# Editing a minibinder against PhnG

The target is the phosphonate C-P lyase system protein PhnG, from unclassified Syntrophaceae.

Target sequence: MKQMPVAPGKPLPEYIMQMPERAVRKLLGLVPAEEISIVHGPQTGLVMMSALDSFEEEFYLGEVLVTEVEVEYAGCRGYGMVVGDDAIRAMARASVEAVGASSNRILRERMNRFLNAEAKKLEARRRKEDSLIARTRVDFETMKRT

Starting binder sequence: HRRRRRRRVTLTEDNITATIDIDFDRLRVTVELRRGGETYTKTVSLDTFVRAYLRYGGNPYAAAIALVSQ

Modelled complex:
Amino acid sequence: MKQMPVAPGKPLPEYIMQMPERAVRKLLGLVPAEEISIVHGPQTGLVMMSALDSFEEEFYLGEVLVTEVEVEYAGCRGYGMVVGDDAIRAMARASVEAVGASSNRILRERMNRFLNAEAKKLEARRRKEDSLIARTRVDFETMKRT
Amino acid sequence: HRRRRRRRVTLTEDNITATIDIDFDRLRVTVELRRGGETYTKTVSLDTFVRAYLRYGGNPYAAAIALVSQ
């Protein structure tokens, strides 16, 4: 049995935010530069989020710096927006979406295999870190119990 | 120093209450939907939440419902 895939509920492209920059550049490099074009961006912007309270007055949830880019691959559009000033990751997300929508099944599967491999590494590291933290918390909670 | 950049909001429409808990330090958003006695919880990255927020016209309640429904 091979190592289990990424845990349910997290789409593979979301791991682009957690990957080291070198891995993100490698993912981007799977797409020949002459086959992808930038339609818009990369550019930074602020997203100001708000909600209405129980008195129907607007209040702000916060403002978030984002980087956005739109690309085209094989007649298909991809949009990447990431939190932070990070054109590389925005490009990676946009490229994954554009290729994912395209008819190029081979490239789409290659990118997805790369993402899945990186996601497995990230989940394994997270599980190790959570195990260390859990031991500390269990010891602390055990000392506090009656 | 308690500089926890967190924002928590509860929004109710119809029979659904959405609690949206934004953790700006960890860049994660936890959405909890309550309908009657049932509770559904999902955690997504901040950029996933912001993307949904914009897609649904700047409506955090609609974004929350869409994200949990995926």

All structures and outcomes here are predictions from a model, and none has been checked by experiment.

## Round 1: Asp47Phe

The starting design is our first reference. In its first helix, Asp47 rests against target Val82 and Val83 and forms a salt bridge with target Arg93. What does Asp47Phe do?

Result: The edit is predicted to destabilize the complex greatly, and no reliable binding pose emerges. Although the neighboring valines are hydrophobic, there may be too little room for a ring.

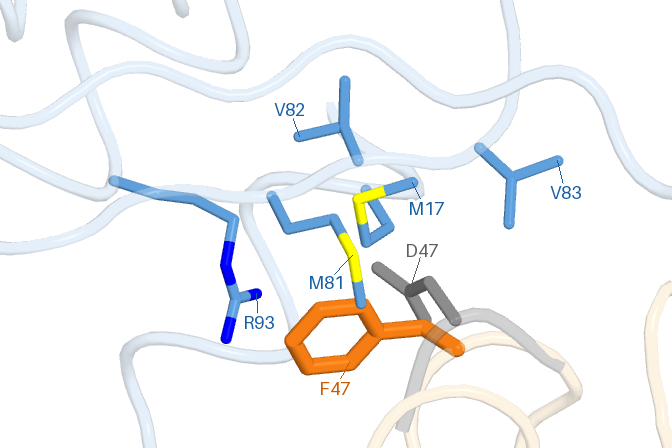
Asp47Phe, with the old side chain in gray, the new one in orange, and target Met17, Met81, Val82, Val83 and Arg93 in blue. Each close-up shows one of several predicted models, with close polar atoms joined by dashes; the discussion ignores those that don't recur across predictions.

## Round 2: Ser45Arg and Leu46Ala

Binder Ser45, on strand 4, grazes target Glu14, while Leu46, in the binder's first helix, lies against target Val64 and Val83. How do Ser45Arg and Leu46Ala fare together?

Result: A large destabilization is predicted, with the binder's placement uncertain. Alanine may leave a hydrophobic gap, or arginine may crowd the interface; the pair cannot tell us which.

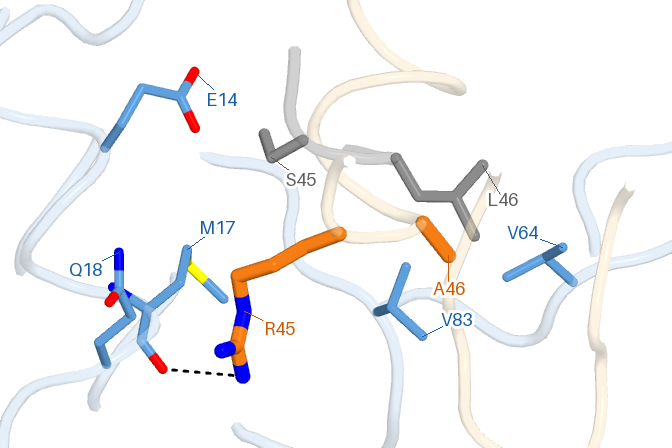
Ser45Arg and Leu46Ala with target Glu14, Met17, Gln18, Val64 and Val83.

## Round 3: Phe49Ile and Leu54Ile

Along the binder's first helix, Phe49 touches target Met49, and Leu54 touches target Val47 and Met81. What follows from Phe49Ile and Leu54Ile?

Result: The pair is predicted to destabilize the complex strongly, leaving no dependable pose. Both sites stay hydrophobic, so shape may matter: isoleucine branches near the backbone, packs differently and suits a helix less well than leucine.

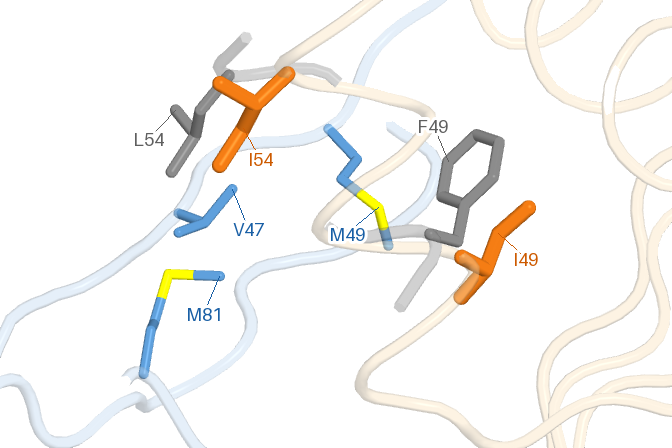
Phe49Ile and Leu54Ile beside target Val47, Met49 and Met81.

## Round 4: Asp47Trp

Binder Asp47 still meets target Val82, Val83 and Arg93 in the reference. How does this helix site respond to Asp47Trp?

Result: The modelled complex is greatly destabilized, and its contacts cannot be read with confidence. As with phenylalanine, excess bulk is the likely cause.

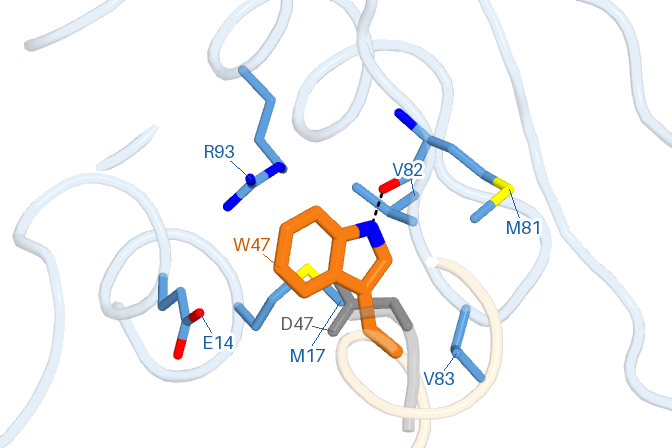
Asp47Trp among target Glu14, Met17, Met81, Val82, Val83 and Arg93.

## Round 5: Arg51Leu and Tyr53Trp

In the binder's first helix, Arg51 sits near another positive charge, target Arg93. Binder Tyr53 lies on target Val47 and Met49 and hydrogen-bonds to the backbone of target Ser50. What happens with Arg51Leu and Tyr53Trp?

Result: These edits are predicted to destabilize the complex severely, without a trustworthy pose. Any relief of charge repulsion may be outweighed by replacing tyrosine with a larger ring lacking its hydroxyl, though either edit could be responsible.

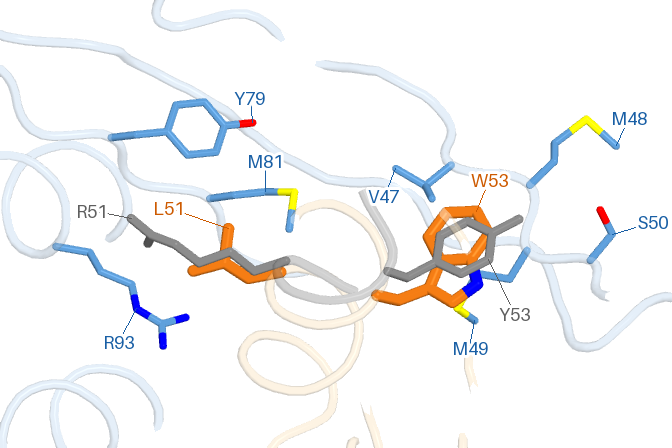
Arg51Leu and Tyr53Trp with target Val47, Met49, Ser50, Tyr79, Met81 and Arg93.

## Round 6: Tyr53Met

Binder Tyr53 combines packing against target Val47 and Met49 with a bond to the target backbone at Ser50. What does Tyr53Met, which supplies a flexible hydrophobic chain, do?

Result: Predicted stability falls sharply, and the binder cannot be placed reliably. Methionine offers neither a flat ring nor a hydroxyl, and this site probably depends on one or both.

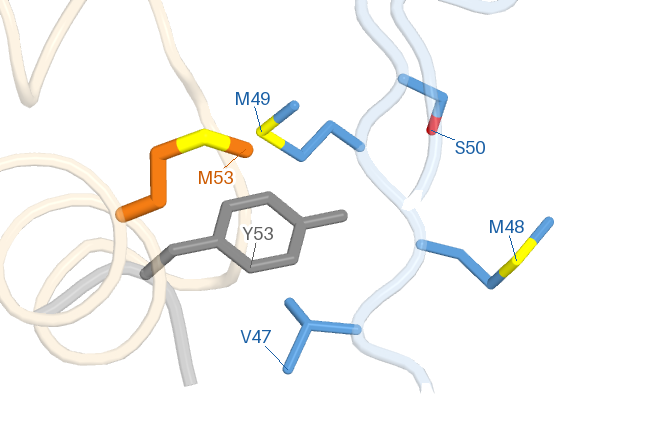
Tyr53Met next to target Val47, Met48, Met49 and Ser50.

## Round 7: Asp47Ala

Binder Asp47 pairs with target Arg93 while sitting against target Val82 and Val83. What comes of Asp47Ala, which leaves only a methyl group?

Result: The edit is predicted to stabilize the complex, and this design becomes the reference. Ala47 touches target Met17 and Val82. Binder Ser45 gains hydrogen bonds to target Glu14, binder Thr48 bonds to target Arg93, and binder Arg51 no longer sits close to that arginine. A small, helix-friendly residue probably lets its neighbors settle into contacts worth more than the lost salt bridge.

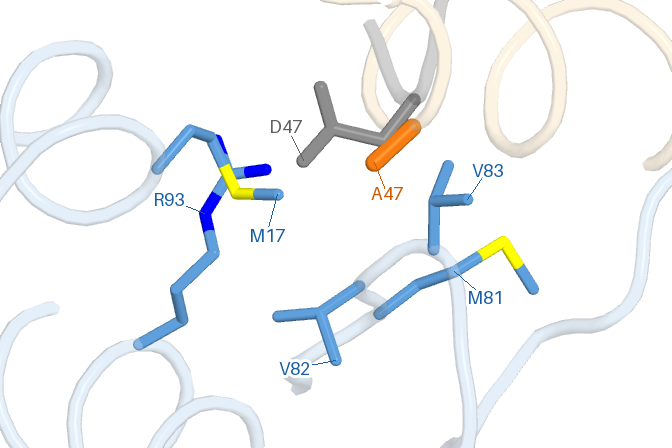
Asp47Ala with target Met17, Met81, Val82, Val83 and Arg93.

## Round 8: Phe24Tyr and Ser45Thr

Phe24, in a binder loop, rests on target Gly62. Binder Ser45 now hydrogen-bonds to target Glu14 and touches target Met17. What is the effect of Phe24Tyr with Ser45Thr?

Result: The pair is predicted to destabilize the complex greatly. The binder shifts, with Tyr24 bonding to the backbone of target Leu61 and Thr45 touching target Gln18 instead. Binder Arg51 gains a salt bridge to target Glu14, but the bond from binder Thr48 to target Arg93 disappears. The new contacts apparently fail to repay those lost, and neither edit can be singled out.

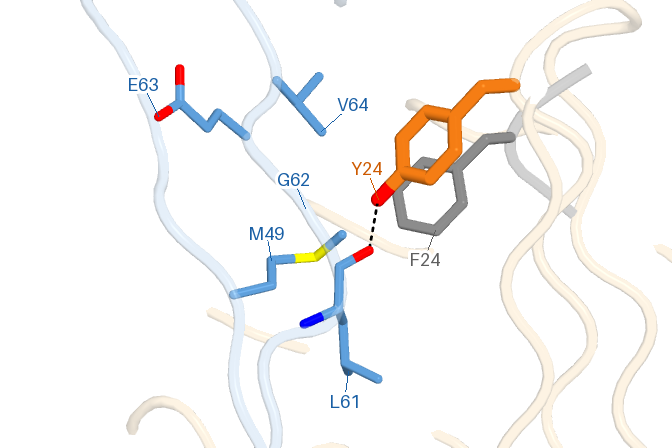
Phe24Tyr near target Met49, Leu61, Gly62, Glu63 and Val64.

## Round 9: Arg35Phe and Tyr53Ala

Binder Arg35, on strand 3, has no lasting contact with the target, whereas binder Tyr53 engages target Val47, Met49 and Ser50. Where do Arg35Phe and Tyr53Ala lead?

Result: The prediction is a heavily destabilized complex with no well-defined pose. Losing the tyrosine is a plausible cause, given round 6, although Arg35Phe may contribute.

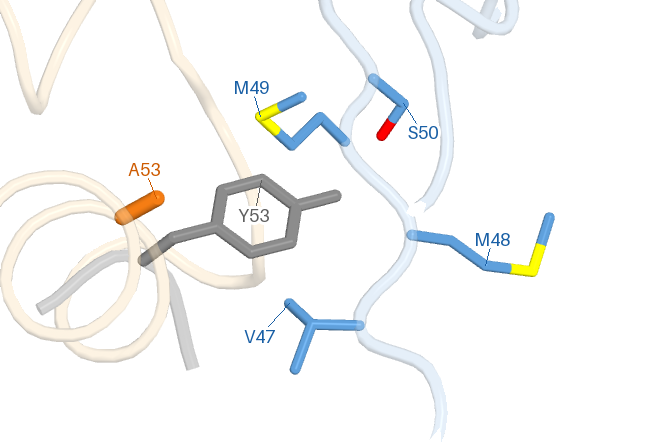
Tyr53Ala beside target Val47, Met48, Met49 and Ser50.

## Round 10: Phe24Val and Arg35Leu

The binder's loop residue Phe24 covers target Gly62, and its Arg35 has no regular partner on the target. How do Phe24Val and Arg35Leu affect the complex?

Result: They are predicted to destabilize it greatly, and the binding arrangement becomes uncertain. Valine may be too short to reach the glycine, but its effect cannot be separated from that of Arg35Leu.

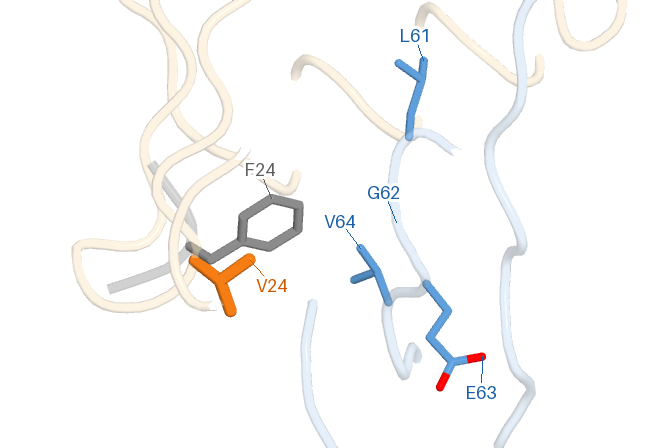
Phe24Val with target Leu61, Gly62, Glu63 and Val64.

## Round 11: Thr48Asp

Thr48, in the binder's first helix, hydrogen-bonds to the oppositely charged target residues Glu14 and Arg93. What happens when Thr48Asp puts a negative charge there?

Result: Predicted stability is essentially unchanged, so the reference stays. Asp48 forms a salt bridge with target Arg93 but lies near the negative Glu14. Binder Arg28 pairs with Glu14 while approaching the positive target Lys10, and binder Ser45 loses its side-chain bond to Glu14. Gains and costs seem to cancel.

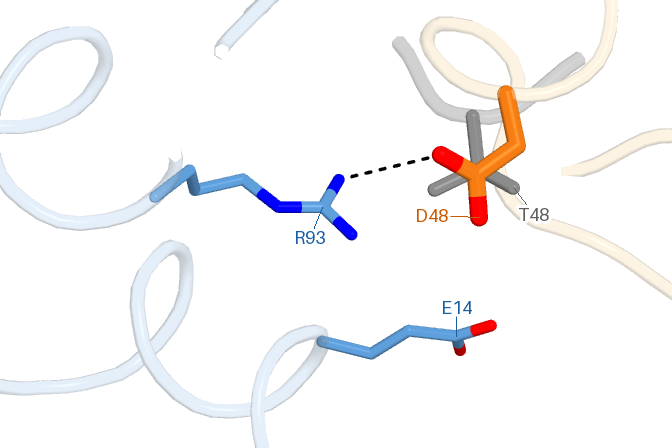
Thr48Asp with target Glu14 and Arg93.

## Round 12: Arg7Tyr and Tyr40Trp

On binder strand 1, Arg7 hydrogen-bonds to the backbone of target Tyr60 and leans on target Leu61. Binder Tyr40, on strand 4, makes no persistent target contact. What do Arg7Tyr and Tyr40Trp bring?

Result: Together they are predicted to destabilize the complex strongly. Tyr7 touches target Leu61 and Gly62 but lacks the backbone bond, and Trp40 stays off the interface. The missing bond may explain the loss, though tryptophan could also disturb the binder's fold.

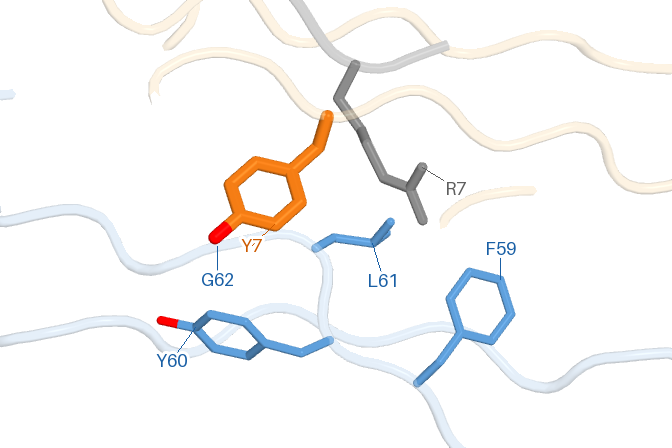
Arg7Tyr alongside target Phe59, Tyr60, Leu61 and Gly62.

## Round 13: Leu27Ile

Leu27, on binder strand 3, sits against target Val83. What does Leu27Ile, which moves the side chain's branch point, do?

Result: It is predicted to destabilize the complex, though less severely than the earlier losses. Ile27 still reaches Val83, while binder Ala47 loses touch with target Met17. The altered shape may change how the nearby helix sits.

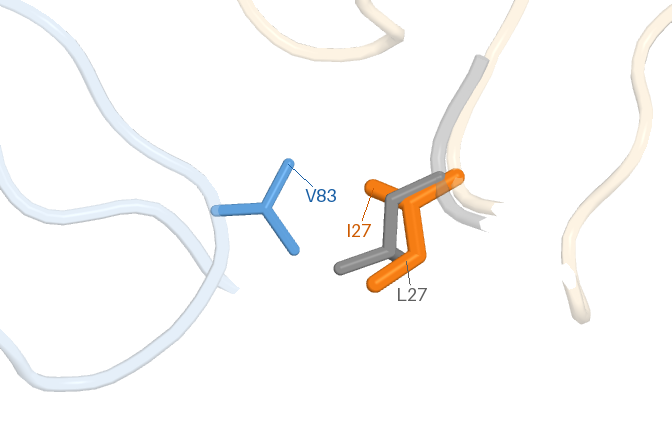
Leu27Ile beside target Val83.

## Round 14: Val9Tyr

Val9, on binder strand 1, meets the hydrophobic target residues Phe59 and Leu61. How does Val9Tyr fare?

Result: A large destabilization is predicted. Yet Tyr9 keeps both partners, reaches target Ala51 and Leu52, and hydrogen-bonds to the Leu52 backbone. Apart from binder Arg28 nearing the like-charged target Lys10, the contacts do not explain the loss. Fitting the larger ring may impose strain.

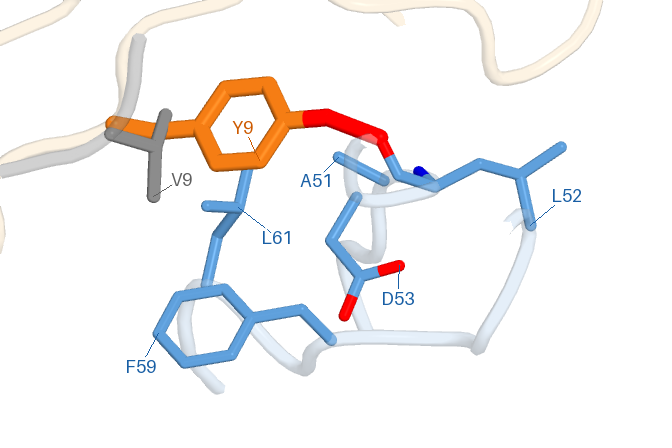
Val9Tyr among target Ala51, Leu52, Asp53, Phe59 and Leu61.

## Round 15: Ser69Thr

Ser69, in the binder's second helix, has no consistent contact with the target. Does Ser69Thr make a difference?

Result: The edit is predicted to be about neutral and is not carried forward. Thr69 finds no steady partner either, so its extra methyl group probably matters little.

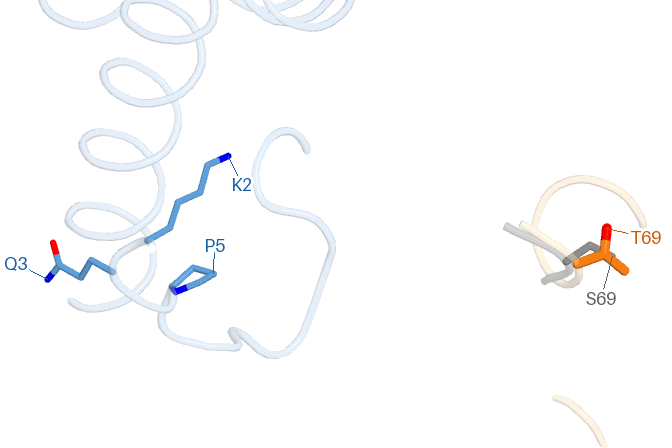
Ser69Thr with target Lys2, Gln3 and Pro5.

## Round 16: Arg35Val and Ala63Val

Neither binder Arg35, on strand 3, nor Ala63, in the binder's second helix, touches the target consistently. Do Arg35Val and Ala63Val make a difference?

Result: The pair is predicted to destabilize the complex greatly. Neither valine engages the target, yet the binder moves. Its Ser45 loses the bonds to target Glu14, its Leu27 leaves target Val83, and its Arg51 pairs with Glu14 but again nears target Arg93. One or both edits may act indirectly, through the binder's own packing.

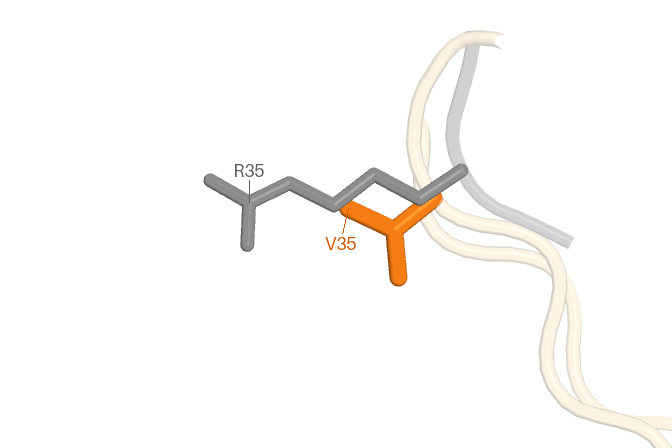
Arg35Val, with the old binder laid onto the new pose and no target residue close enough to be drawn.

## Round 17: Phe24Ile

The loop of the reference still places Phe24 on target Gly62. What does Phe24Ile do by itself?

Result: The modelled complex is strongly destabilized. Ile24 holds no steady target contact, binder Arg7 loses its bond to target Tyr60, and binder Leu27 parts from target Val83. Glycine leaves the backbone exposed, and a flat phenyl ring probably covers it better than a branched chain can.

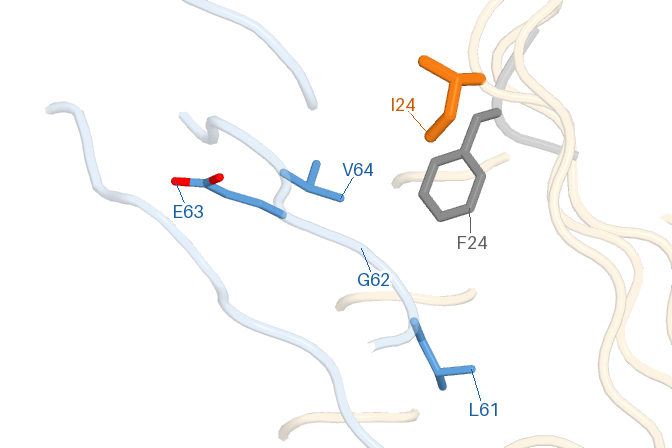
Phe24Ile near target Leu61, Gly62, Glu63 and Val64.

## Round 18: Thr48Asp and Gly58Arg

Binder Thr48 bonds to target Glu14 and Arg93, while Gly58, in a binder loop, only brushes target Ser50. What happens when Thr48Asp comes with Gly58Arg?

Result: The pair is predicted to stabilize the complex, and both edits enter the reference. Asp48 repeats the mixed charge contacts of round 11, and Arg58 hydrogen-bonds to the backbone of target Met48. Since Thr48Asp alone is about neutral, the gain likely comes from arginine reaching a backbone that glycine cannot. Whether that gain requires Asp48 is unknown.

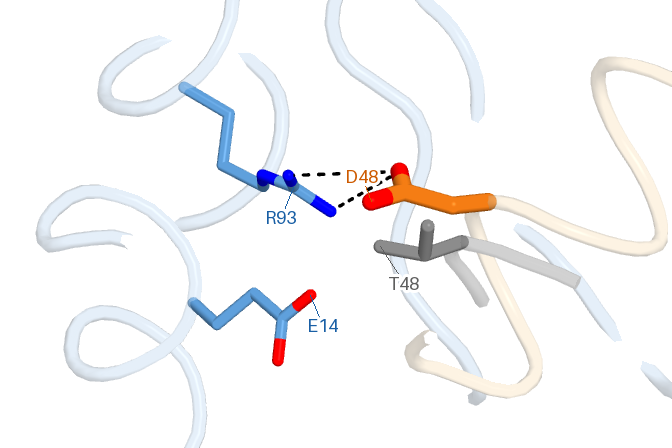
Thr48Asp beside target Glu14 and Arg93.

## What the predictions favor

The best design overall comes from round 18 and carries Asp47Ala, Thr48Asp and Gly58Arg. It is predicted to form a far more stable complex than the starting binder, with a confidently modelled interface.

Final binder sequence: HRRRRRRRVTLTEDNITATIDIDFDRLRVTVELRRGGETYTKTVSLADFVRAYLRYGRNPYAAAIALVSQ

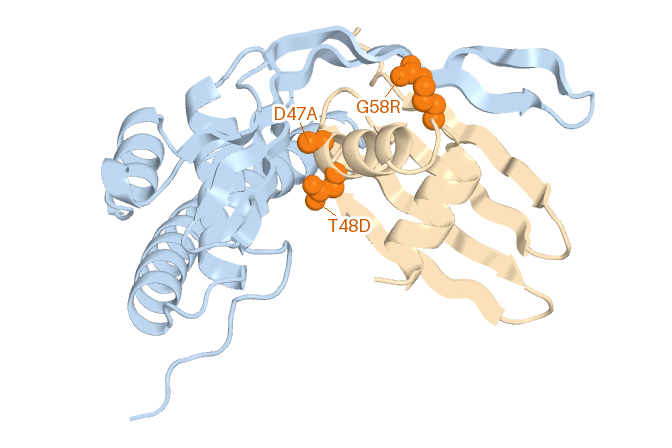
The whole final complex, with the target in pale blue, the binder in pale orange and the side chains that differ from the start as orange spheres.

The predictions favor a binder helix that lays hydrophobic side chains across the target's strands. Binder Leu46, Phe49, Val50, Tyr53 and Leu54 cover target Val47, Met49, Val64, Met81 and Val83. Tyrosine is preferred at binder position 53, where it both packs and bonds to the target backbone. Evidence for the others is weaker, since they change only in pairs or, for Val50, not at all. Binder position 47 favors small alanine over aspartate, and aromatic rings there fare far worse than either.

Around that helix, the favored binder keeps phenylalanine at 24 over target Gly62, leucine at 27 against target Val83, and compact valine at 9 beside target Phe59 and Leu61. Long hydrogen-bond donors, binder Arg7 and Arg58, reach the target backbone. Binder position 48 accepts threonine or aspartate as a partner for target Arg93, and binder Arg51 ends up against target Tyr79, paired with target Glu97.

The predictions argue against bulky rings at binder positions 9 and 47, against giving up the rings at 24 and 53, and against treating leucine and isoleucine as interchangeable. They also caution that added contacts need not stabilize the complex, and that edits away from the interface can still shift the binder.